Biochemist: How does an antibody grip a surface crowded with both kinds of charge? This site on a Clostridium YopX family protein, possibly a single domain of it, mixes lysines, an arginine and acidic residues with small hydrophobic patches. Burying any of those charges costs hydration.

The target sequence is: MKAKDLTLRVVNETEKDKFEIKEFKPYITYESFIGCILGDAEILRPIGIKDVGEKMIYENYIIAVEEITGDKRKYKCVIKYNDITARFEAIEIRKDMKYIHMMNILNGLCKLKVIGNIYQNPELLSS

The starting antibody Fv is: VH: EVQLVESGGGLVQPGGSLRLSCAASGFIFDDSLFSWVRQAPGKGLEWVATIGLSGTNAYYLDSVKGRFTISRDSSKNTLYLQMNSLRAEDTAVYYCAPEPDPNNNYWGQGTLVTVSS VL: DIQMTQSPSSLSASVGDRVTITCKASQNIYFFLAWYQQKPGKAPKTLIYLSDDLQTGVPSRFSGSGSGTDFTLTISSLQPEDFATYFCLQEGSYPRTFGQGTKVEIK

Predicted complex (target, then binder):
Amino acid sequence: MKAKDLTLRVVNETEKDKFEIKEFKPYITYESFIGCILGDAEILRPIGIKDVGEKMIYENYIIAVEEITGDKRKYKCVIKYNDITARFEAIEIRKDMKYIHMMNILNGLCKLKVIGNIYQNPELLSS
Amino acid sequence: EVQLVESGGGLVQPGGSLRLSCAASGFIFDDSLFSWVRQAPGKGLEWVATIGLSGTNAYYLDSVKGRFTISRDSSKNTLYLQMNSLRAEDTAVYYCAPEPDPNNNYWGQGTLVTVSS
Amino acid sequence: DIQMTQSPSSLSASVGDRVTITCKASQNIYFFLAWYQQKPGKAPKTLIYLSDDLQTGVPSRFSGSGSGTDFTLTISSLQPEDFATYFCLQEGSYPRTFGQGTKVEIK
């Protein structure tokens, strides 16, 4: 992975419940990056997988998923990083229980579309 | 609130050129895919072009490949369509359309391109 | 290229009727199907994305279903403001392709 491929998303709450998300490349400036760290900005990591529209999938993004085989289930996931296992998780959004989908998504066994993120689309988390 | 405003349409002779613009506001432009979609008078909708995010390719309807160029300028939150070698069949209202998502359910109002001698 | 065949081309219906519009794709497009509404002289408006997800602000009388090649838009109880032309769009591959449209008119 080349350094230019480590593009981050920086999230700032500009007003109550209003969020701005900006692209941040590691080679821009050290001062700009330190300014984001010293503020209350959240930093979202890319997971290295793109959706059907070539959109990179980031931490705290919400994706729609359809399985290519089997029951061809459709579901929505939020992307989270698990600090204990040191890996990203696709956590299915559902009311009755928590399911974690990882290997089928990582292995290309699903069709993916980014549909939002937890900051700008919180309504998706209650469906 | 998300708003899309197209401009740059007009009357042009066959073989002429126009540059359409679509100004976007109310969301992060870098995180959205955009397309141009056209509608000839009294006809249905026709996809024209889509531009991917930074580092991705543009895609075109076969009949406009080599004549039209889609581009984006993130510093201005603006999508462009450069139309060269215009033909009568390119006459349409041109819409700027984001990819559907929960936050972005509106197209622009459209800009009319008329290609006529 | 993926051809989208929309049925019917037009229909007449009364307020309160259940209306069903279908789109068939010539190839598998998974769930990458959107539905749009367009009123005369107006820009199209998104109703449904990803086959069955209702767009924000769209009344719950609209619903979508299907995956693969066969897709349906349903209006459970037609209202006066629903008289319009409806289009499906496949977003599974390039070029993107629309159905030819379905005009819903007052009976």
């Amino acid at each position: 992975m080349k350094a230019k491929d480590l593009t981050l998303r920086v999230v700032n709450e500009t007003e109550k419940d209003k969020f701005e998300i900006k692209e941040f490349k590691p080679y821009i400036t050290y001062e700009s990056f330190i300014g984001c760290i010293l503020g209350d900005a959240e930093i979202l990591r890319p997971i290295g997988i793109k959706d059907v529209g070539e959109k990179m999938i980031y931490e705290n993004y919400i994706i729609a998923v359809e399985e290519i085989t089997g029951d061809k289930r459709k579901y929505k996931c939020v992307i989270k990083y698990n600090d204990i296992t040191a890996r990203f998780e696709a956590i299915e959004i559902r009311k009755d229980m928590k399911y974690i989908h990882m290997m089928n998504i990582l292995n290309g066994l699903c069709k993916l579309k980014v549909i939002g993120n937890i900051y700008q689309n919180p309504e998706l988390l209650s469906s | 609130e998300v708003q899309l405003v197209e401009s740059g349409g007009g009357l042009v002779q066959p073989g002429g050129s126009l540059r359409l613009s679509c100004a976007a506001s109310g969301f992060i432009f870098d995180d959205s895919l955009f397309s141009w979609v056209r509608q000839a008078p009294g006809k249905g909708l026709e996809w024209v072009a889509t531009i991917g995010l930074s580092g991705t390719n543009a895609y075109y309807l076969d009949s406009v490949k080599g004549r039209f160029t889609i581009s984006r300028d993130s510093s201005k939150n603006t999508l462009y369509l450069q139309m060269n070698s215009l033909r009568a069949e390119d006459t349409a209202v041109y819409y700027c359309a984001p990819e559907p998502d929960p936050n972005n359910n509106y197209w622009g109002q459209g800009t009319l391109v008329t290609v006529s001698s | 290229d993926i051809q989208m065949t929309q049925s019917p081309s037009s229909l007449s219906a009364s307020v309160g009727d259940r209306v069903t519009i279908t789109c068939k794709a010539s190839q598998n497009i998974y769930f990458f199907l959107a539905w749009y509404q367009q009123k005369p002289g107006k820009a199209p408006k998104t109703l449904i994305y990803l086959s069955d997800d209702l767009q924000t602000g769209v009344p719950s009388r609209f619903s979508g279903s299907g995956s693969g090649t066969d897709f349906t838009l349903t209006i459970s109880s037609l209202q006066p403001e629903d008289f319009a032309t409806y289009f499906c769009l496949q977003e599974g591959s390039y070029p993107r392709t629309f159905g030819q449209g379905t005009k819903v008119e007052i009976k």

Structural biologist: The binder has to offset that cost with complementary charges, hydrogen bonds and close packing. Every structure here, and every gain, loss or tie, is computed rather than measured. Numbering is sequential along each chain, and residues without a heavy or light label belong to the target. Each mutant is compared with the template, the best design so far.

Biochemist: What happens with heavy S32Y in CDR-H1 together with heavy P102V in CDR-H3?

Structural biologist: Predicted affinity falls sharply. In the template, heavy Ser32 only grazes target Lys55, while heavy Pro102 rests against Ile115 and Leu124. The mutant has no reliable binding arrangement to inspect. Tyrosine may be too bulky, or the loop may miss proline's rigidity, but the two effects cannot be separated.

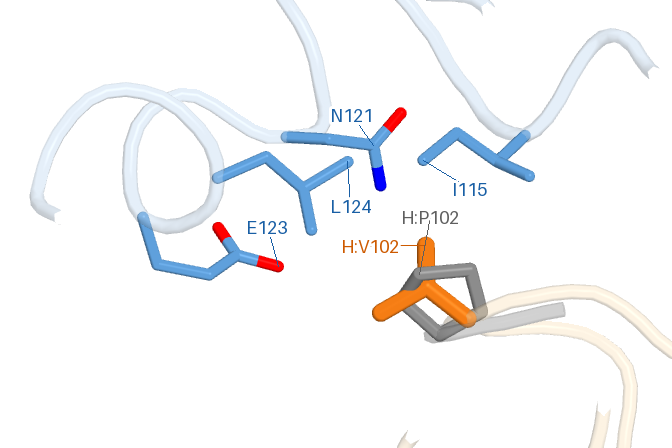
Heavy P102V near target Ile115, Asn121, Glu123 and Leu124, with the old side chain gray, the new one orange and target residues blue. The close-ups each come from a single predicted structure, whose polar contacts are dashed; the discussion ignores those that don't recur across predictions.

Biochemist: And light F31Y, in CDR-L1?

Structural biologist: That is expected to hurt badly. Light Phe31 lies against target Ala64, Val65, Glu66 and Lys74, and its backbone hydrogen-bonds to Glu66. With tyrosine, no dependable placement emerges. The added hydroxyl may lack room or a partner to replace water.

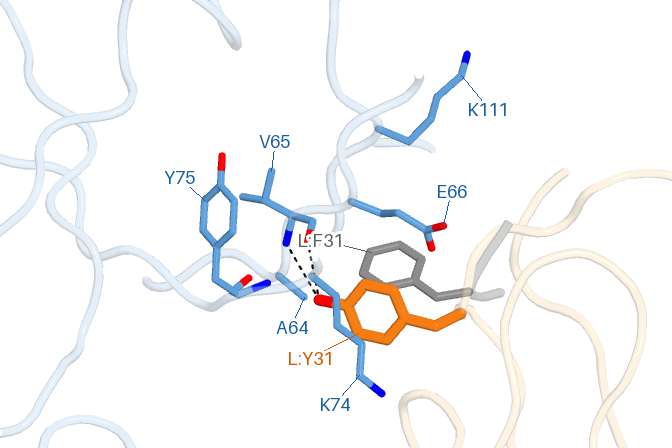
Light F31Y with target Ala64, Val65, Glu66, Lys74, Tyr75 and Lys111.

Biochemist: What about light F31H?

Structural biologist: It is predicted to bind far worse, also with an uncertain placement. Histidine keeps a flat ring but is smaller and more polar, so it is probably a poor substitute for phenylalanine against target Ala64 and Val65.

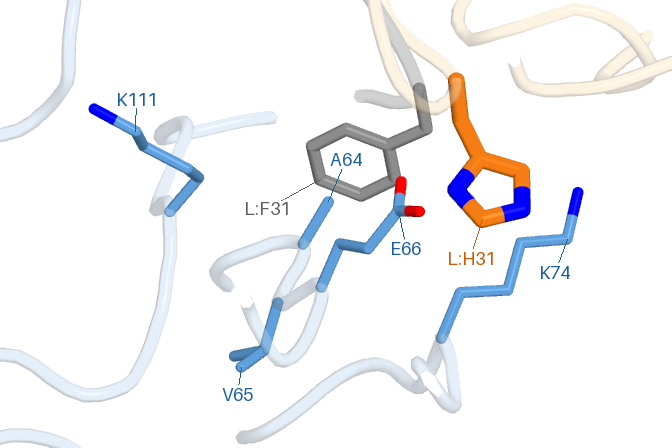
Light F31H with target Ala64, Val65, Glu66, Lys74 and Lys111.

Biochemist: Next door in the same loop, how does light Y30H fare?

Structural biologist: The modelled interaction gets weaker. Light Tyr30 leans on target Lys111, whose hydrocarbon stem can support an aromatic ring. Histidine may cover it less well, though the mutant's position is too uncertain to tell.

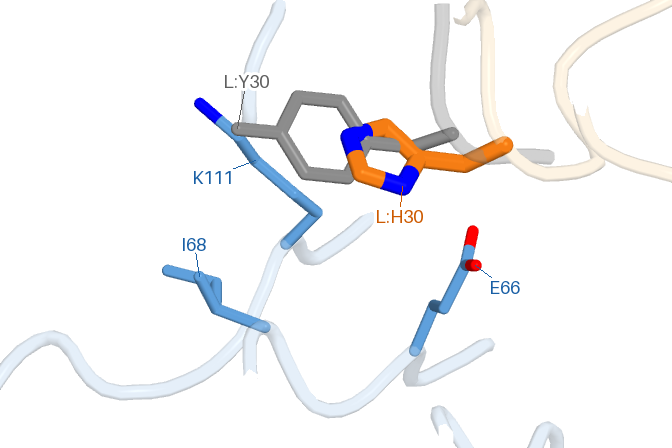
Light Y30H with target Glu66, Ile68 and Lys111.

Biochemist: What does heavy D31G do in CDR-H1?

Structural biologist: It is predicted to destabilize the complex severely. Heavy Asp31 forms a salt bridge with target Arg9, hydrogen-bonds to Tyr61, and meets Lys55 through packing and a backbone hydrogen bond. The mutant yields no trustworthy arrangement, plausibly because glycine removes the carboxylate and loosens the backbone at once.

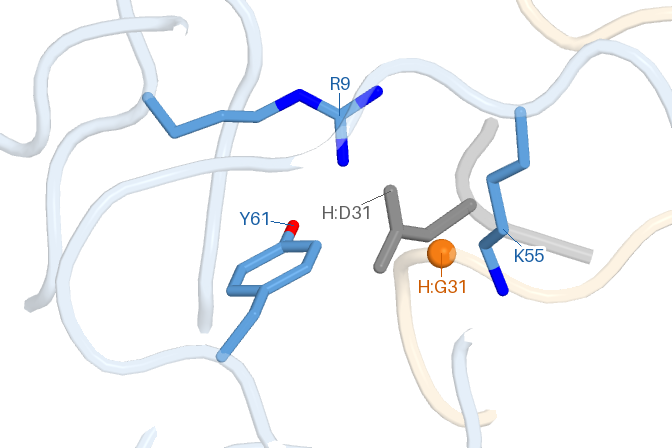
Heavy D31G with target Arg9, Lys55 and Tyr61.

Biochemist: Suppose we combine heavy I28N in CDR-H1 with heavy T56D in CDR-H2?

Structural biologist: Predicted affinity rises, and this mutant becomes the template. Heavy Asn28 sits against target Ile21 as the isoleucine did, and heavy position 56 has no persistent contact before or after. Elsewhere, heavy Asp30 gains a backbone hydrogen bond to Arg9, and light Tyr30 reaches Glu66. The binder may settle differently, or extra negative charge may suit the lysines, but neither substitution can take the credit alone.

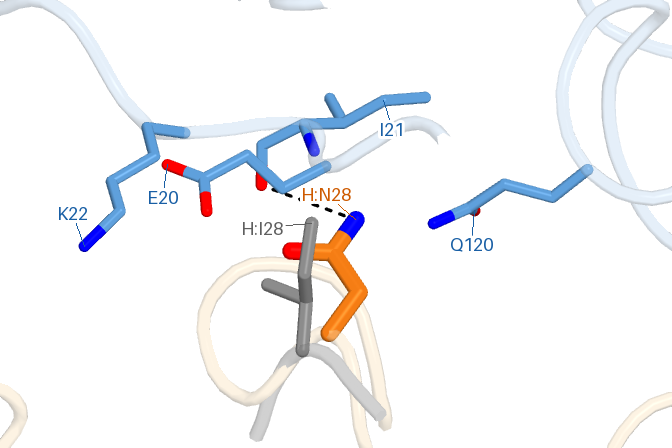
Heavy I28N with target Glu20, Ile21, Lys22 and Gln120.

Biochemist: How about heavy E99Q in CDR-H3 with light F32L in CDR-L1?

Structural biologist: The pair is expected to hurt considerably. Heavy Glu99 makes a salt bridge with target Lys113, and light Phe32 spreads over Val52, Lys111, Leu112 and Lys113. Glutamine removes the charge and leucine the broad ring, both around the same lysine. Either could be responsible, and the mutant has no credible placement to examine.

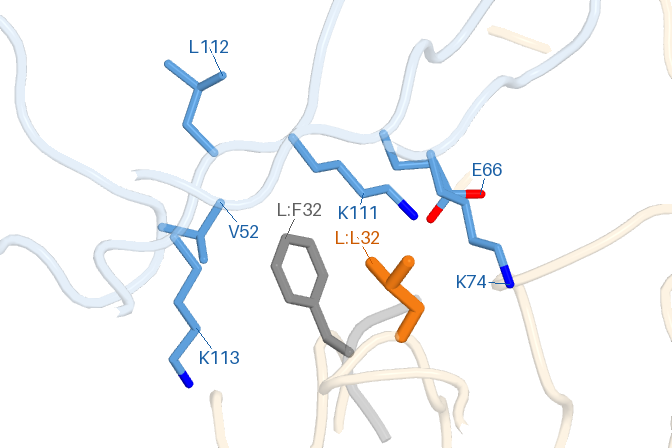
Light F32L with target Val52, Glu66, Lys74, Lys111, Leu112 and Lys113.

Biochemist: What comes of heavy L53D, in CDR-H2?

Structural biologist: This is predicted to stabilize the complex, so it joins the template. The leucine lay against target Lys55, whereas the aspartate forms a salt bridge with Arg9. An acid seems to use this basic corner better than a hydrocarbon does. Heavy Leu33 picks up packing against Lys55, and light Tyr94 gains a hydrogen bond to the Gly53 backbone. In exchange, light Tyr30 leaves Glu66 and light Asp53 loses its salt bridge with Lys76.

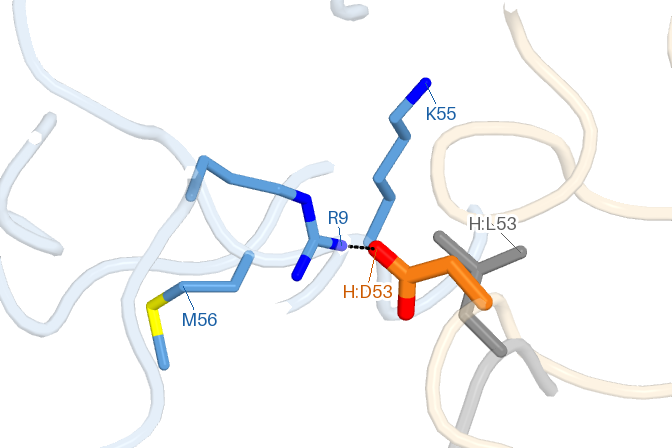
Heavy L53D with target Arg9, Lys55 and Met56.

Biochemist: And light R96W, in CDR-L3?

Structural biologist: The modelled interaction gets stronger, and the tryptophan is carried forward. The arginine just brushed target Val52 and Gly53, the tryptophan makes no lasting target contact, and heavy Asp31 loses a salt bridge with Lys55. Those contacts don't explain the gain. Removing a positive charge near a lysine-rich surface might contribute, as might packing within the antibody.

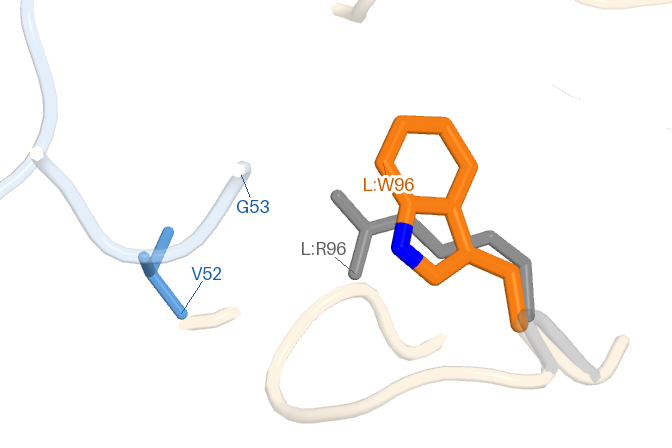
Light R96W with target Val52 and Gly53.

Biochemist: Where does heavy D30Q in CDR-H1 leave us?

Structural biologist: Predicted affinity is essentially unchanged, so the template stays. Heavy Asp30 lies against target Lys22 and Glu23, with a salt bridge to Lys22, a hydrogen bond to the Glu23 backbone, and another from its own backbone to Arg9. Glutamine touches all three without those bonds. Other gains may compensate: heavy Asp56 pairs with Lys25, heavy Asn28 meets Gln120, and heavy Pro102 meets Leu124.

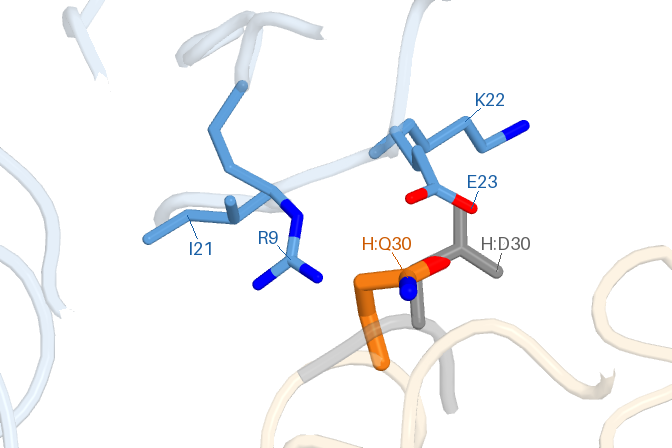
Heavy D30Q with target Arg9, Ile21, Lys22 and Glu23.

Biochemist: What does light F31M give?

Structural biologist: It is predicted to bind about as well as the template, which is retained. Methionine keeps the packing on target Ala64, Val65, Glu66 and Lys74 and the backbone hydrogen bond, giving up only a contact with Lys111. Heavy Asn28 and light Tyr30 add some packing. Alongside tyrosine and histidine, this suggests the position needs a well-fitting nonpolar side chain more than a ring.

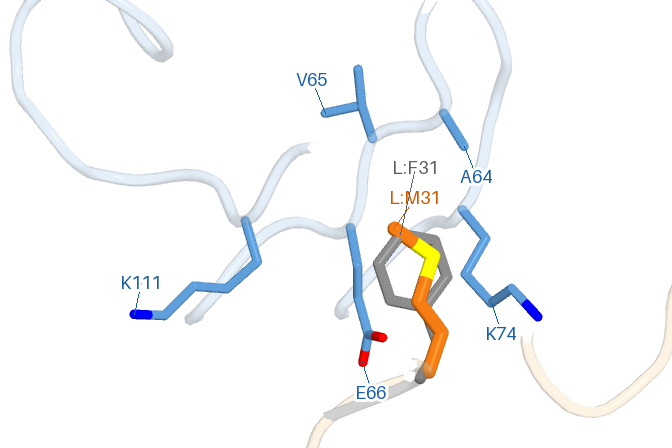
Light F31M with target Ala64, Val65, Glu66, Lys74 and Lys111.

Biochemist: And light Y30F?

Structural biologist: The modelled interaction holds steady, and the template keeps its tyrosine. Both rings sit against target Ile68 and Lys111, while heavy Phe27 gains a contact with Glu20. The hydroxyl appears dispensable. Given the histidine result on the starting design, the larger, less polar ring is probably what counts.

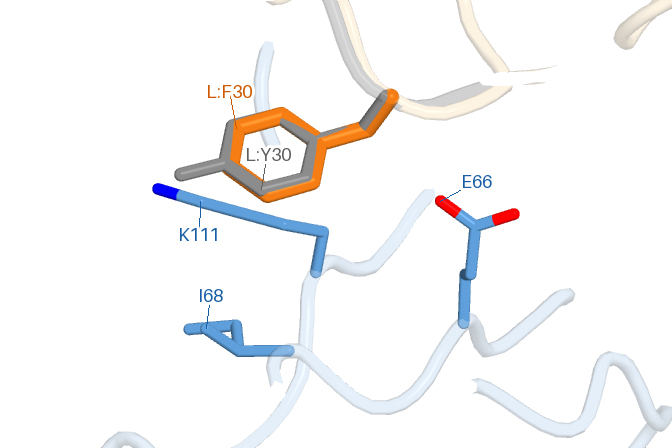
Light Y30F with target Glu66, Ile68 and Lys111.

Biochemist: What about heavy D30T with light Y94G in CDR-L3?

Structural biologist: Predicted affinity falls steeply. Heavy Thr30 touches target Arg9 and Glu23 but loses the aspartate's hydrogen bonds and its hold on Lys22. Light Tyr94 covered Gly53 and hydrogen-bonded to its backbone, and glycine does neither. Light Asp53 regains its Lys76 salt bridge, which is not enough. Since heavy position 30 tolerates glutamine, I suspect the missing tyrosine, although threonine could also be at fault.

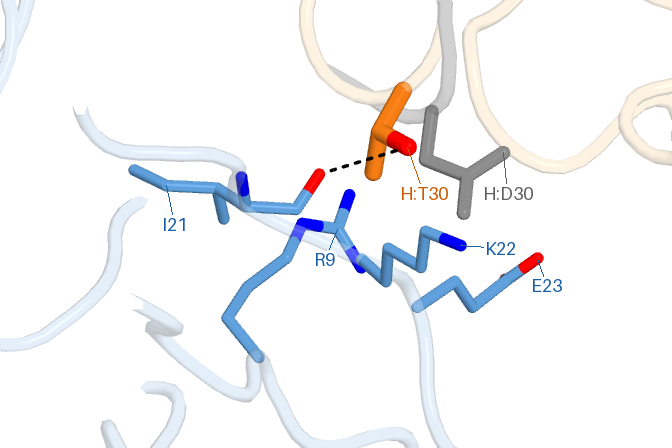
Heavy D30T with target Arg9, Ile21, Lys22 and Glu23.

Biochemist: Within CDR-H3, how do heavy E99G and heavy P102V behave together?

Structural biologist: They are predicted to bind worse. Glycine relieves the like-charge approach of heavy Glu99 to target Asp51 but forfeits salt bridges with Lys55 and Lys113. Valine meets Asn121, whereas proline lay on Ile115. Heavy Asp31 and heavy Asp53 now pair with Lys55, the latter in place of packing, yet this apparently falls short. Lost charge pairing and a looser loop are both plausible causes.

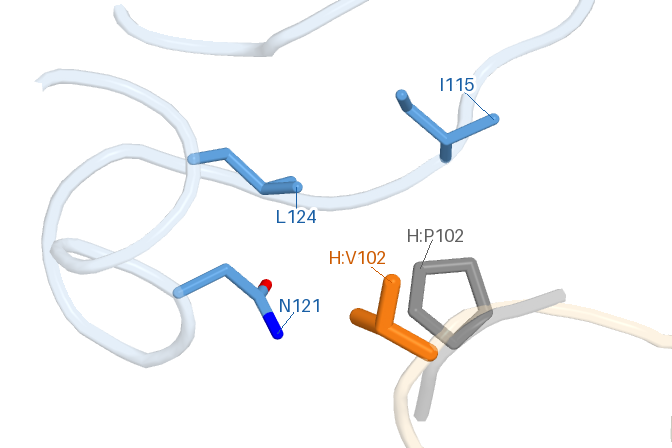
Heavy P102V with target Ile115, Asn121 and Leu124.

Biochemist: And heavy D30Y with light D53N, in CDR-L2?

Structural biologist: This is expected neither to help nor to hurt appreciably, so the template stands. Heavy Tyr30 keeps the backbone hydrogen bond to target Arg9 and the packing on Lys22 and Glu23, without the aspartate's other bonds. Light Asn53 gives up the Lys74 salt bridge and only skims Lys76. Heavy Asn28 gains packing on Ile21, while heavy Asp31 loses packing on Tyr61 and light Leu50 its backbone hydrogen bond to Lys74. Neither acid looks essential, though opposing effects could cancel.

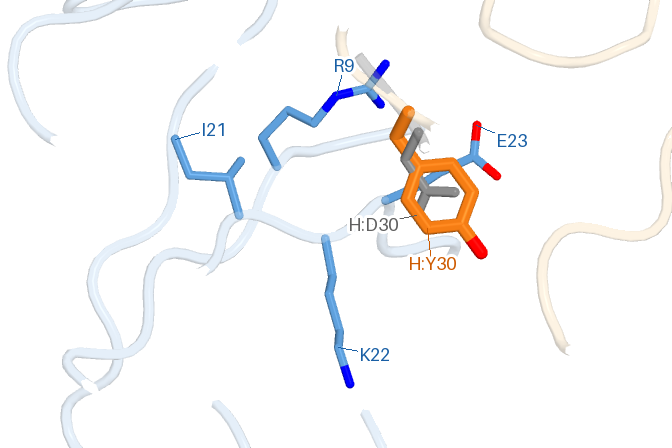
Heavy D30Y with target Arg9, Ile21, Lys22 and Glu23.

Biochemist: What is the effect of light F31D?

Structural biologist: The modelled interaction gets much weaker. Aspartate keeps the backbone hydrogen bond and forms a salt bridge with target Lys74, but it abandons Ala64, Val65 and Lys111 and brings negative charge close to Glu66. Light Asp53 switches from Lys74 to Lys76, and light Ser67 loses its hydrogen bond to Glu66. Despite extra packing by light Tyr30 and light Phe32, the new ion pair seems a poor trade for nonpolar coverage.

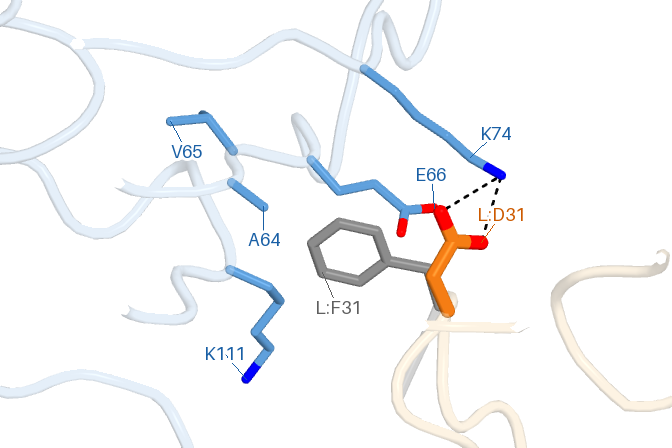
Light F31D with target Ala64, Val65, Glu66, Lys74 and Lys111.

Biochemist: Which design comes out best overall?

Structural biologist: The template carrying heavy I28N, heavy L53D, heavy T56D and light R96W. It is predicted to bind far better than the start, with moderate confidence in the modelled interface.

Its sequence is: VH: EVQLVESGGGLVQPGGSLRLSCAASGFNFDDSLFSWVRQAPGKGLEWVATIGDSGDNAYYLDSVKGRFTISRDSSKNTLYLQMNSLRAEDTAVYYCAPEPDPNNNYWGQGTLVTVSS VL: DIQMTQSPSSLSASVGDRVTITCKASQNIYFFLAWYQQKPGKAPKTLIYLSDDLQTGVPSRFSGSGSGTDFTLTISSLQPEDFATYFCLQEGSYPWTFGQGTKVEIK

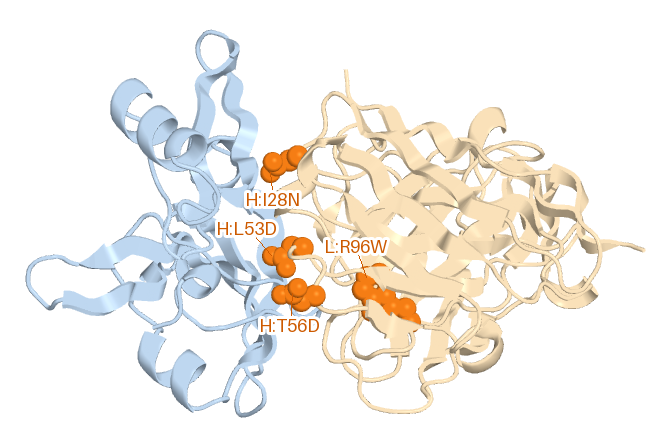
The whole final complex, with the target pale blue, the binder pale orange and the side chains that differ from the start as orange spheres.

Biochemist: So what does this target want from a binder?

Structural biologist: The predictions favor acids at heavy positions 31 and 53, facing target Arg9. They also favor a nonpolar side chain, phenylalanine or methionine, at light 31 over Ala64 and Val65, with tyrosine or phenylalanine at light 30 against Ile68 and Lys111. Tryptophan is preferred to arginine at light 96, for unclear reasons.

Some support comes only from paired substitutions. It favors heavy Asn28 with heavy Asp56, and keeping heavy Glu99 by Lys113, heavy Pro102 on Ile115, light Phe32 over Val52 and light Tyr94 on Gly53. Heavy position 30 looks more forgiving.

The predictions argue against glycine at heavy 31, histidine at light 30, and polar or charged groups at light 31. Even on this highly charged surface, they favor placing an acid where it finds a partner without uncovering a hydrophobic patch.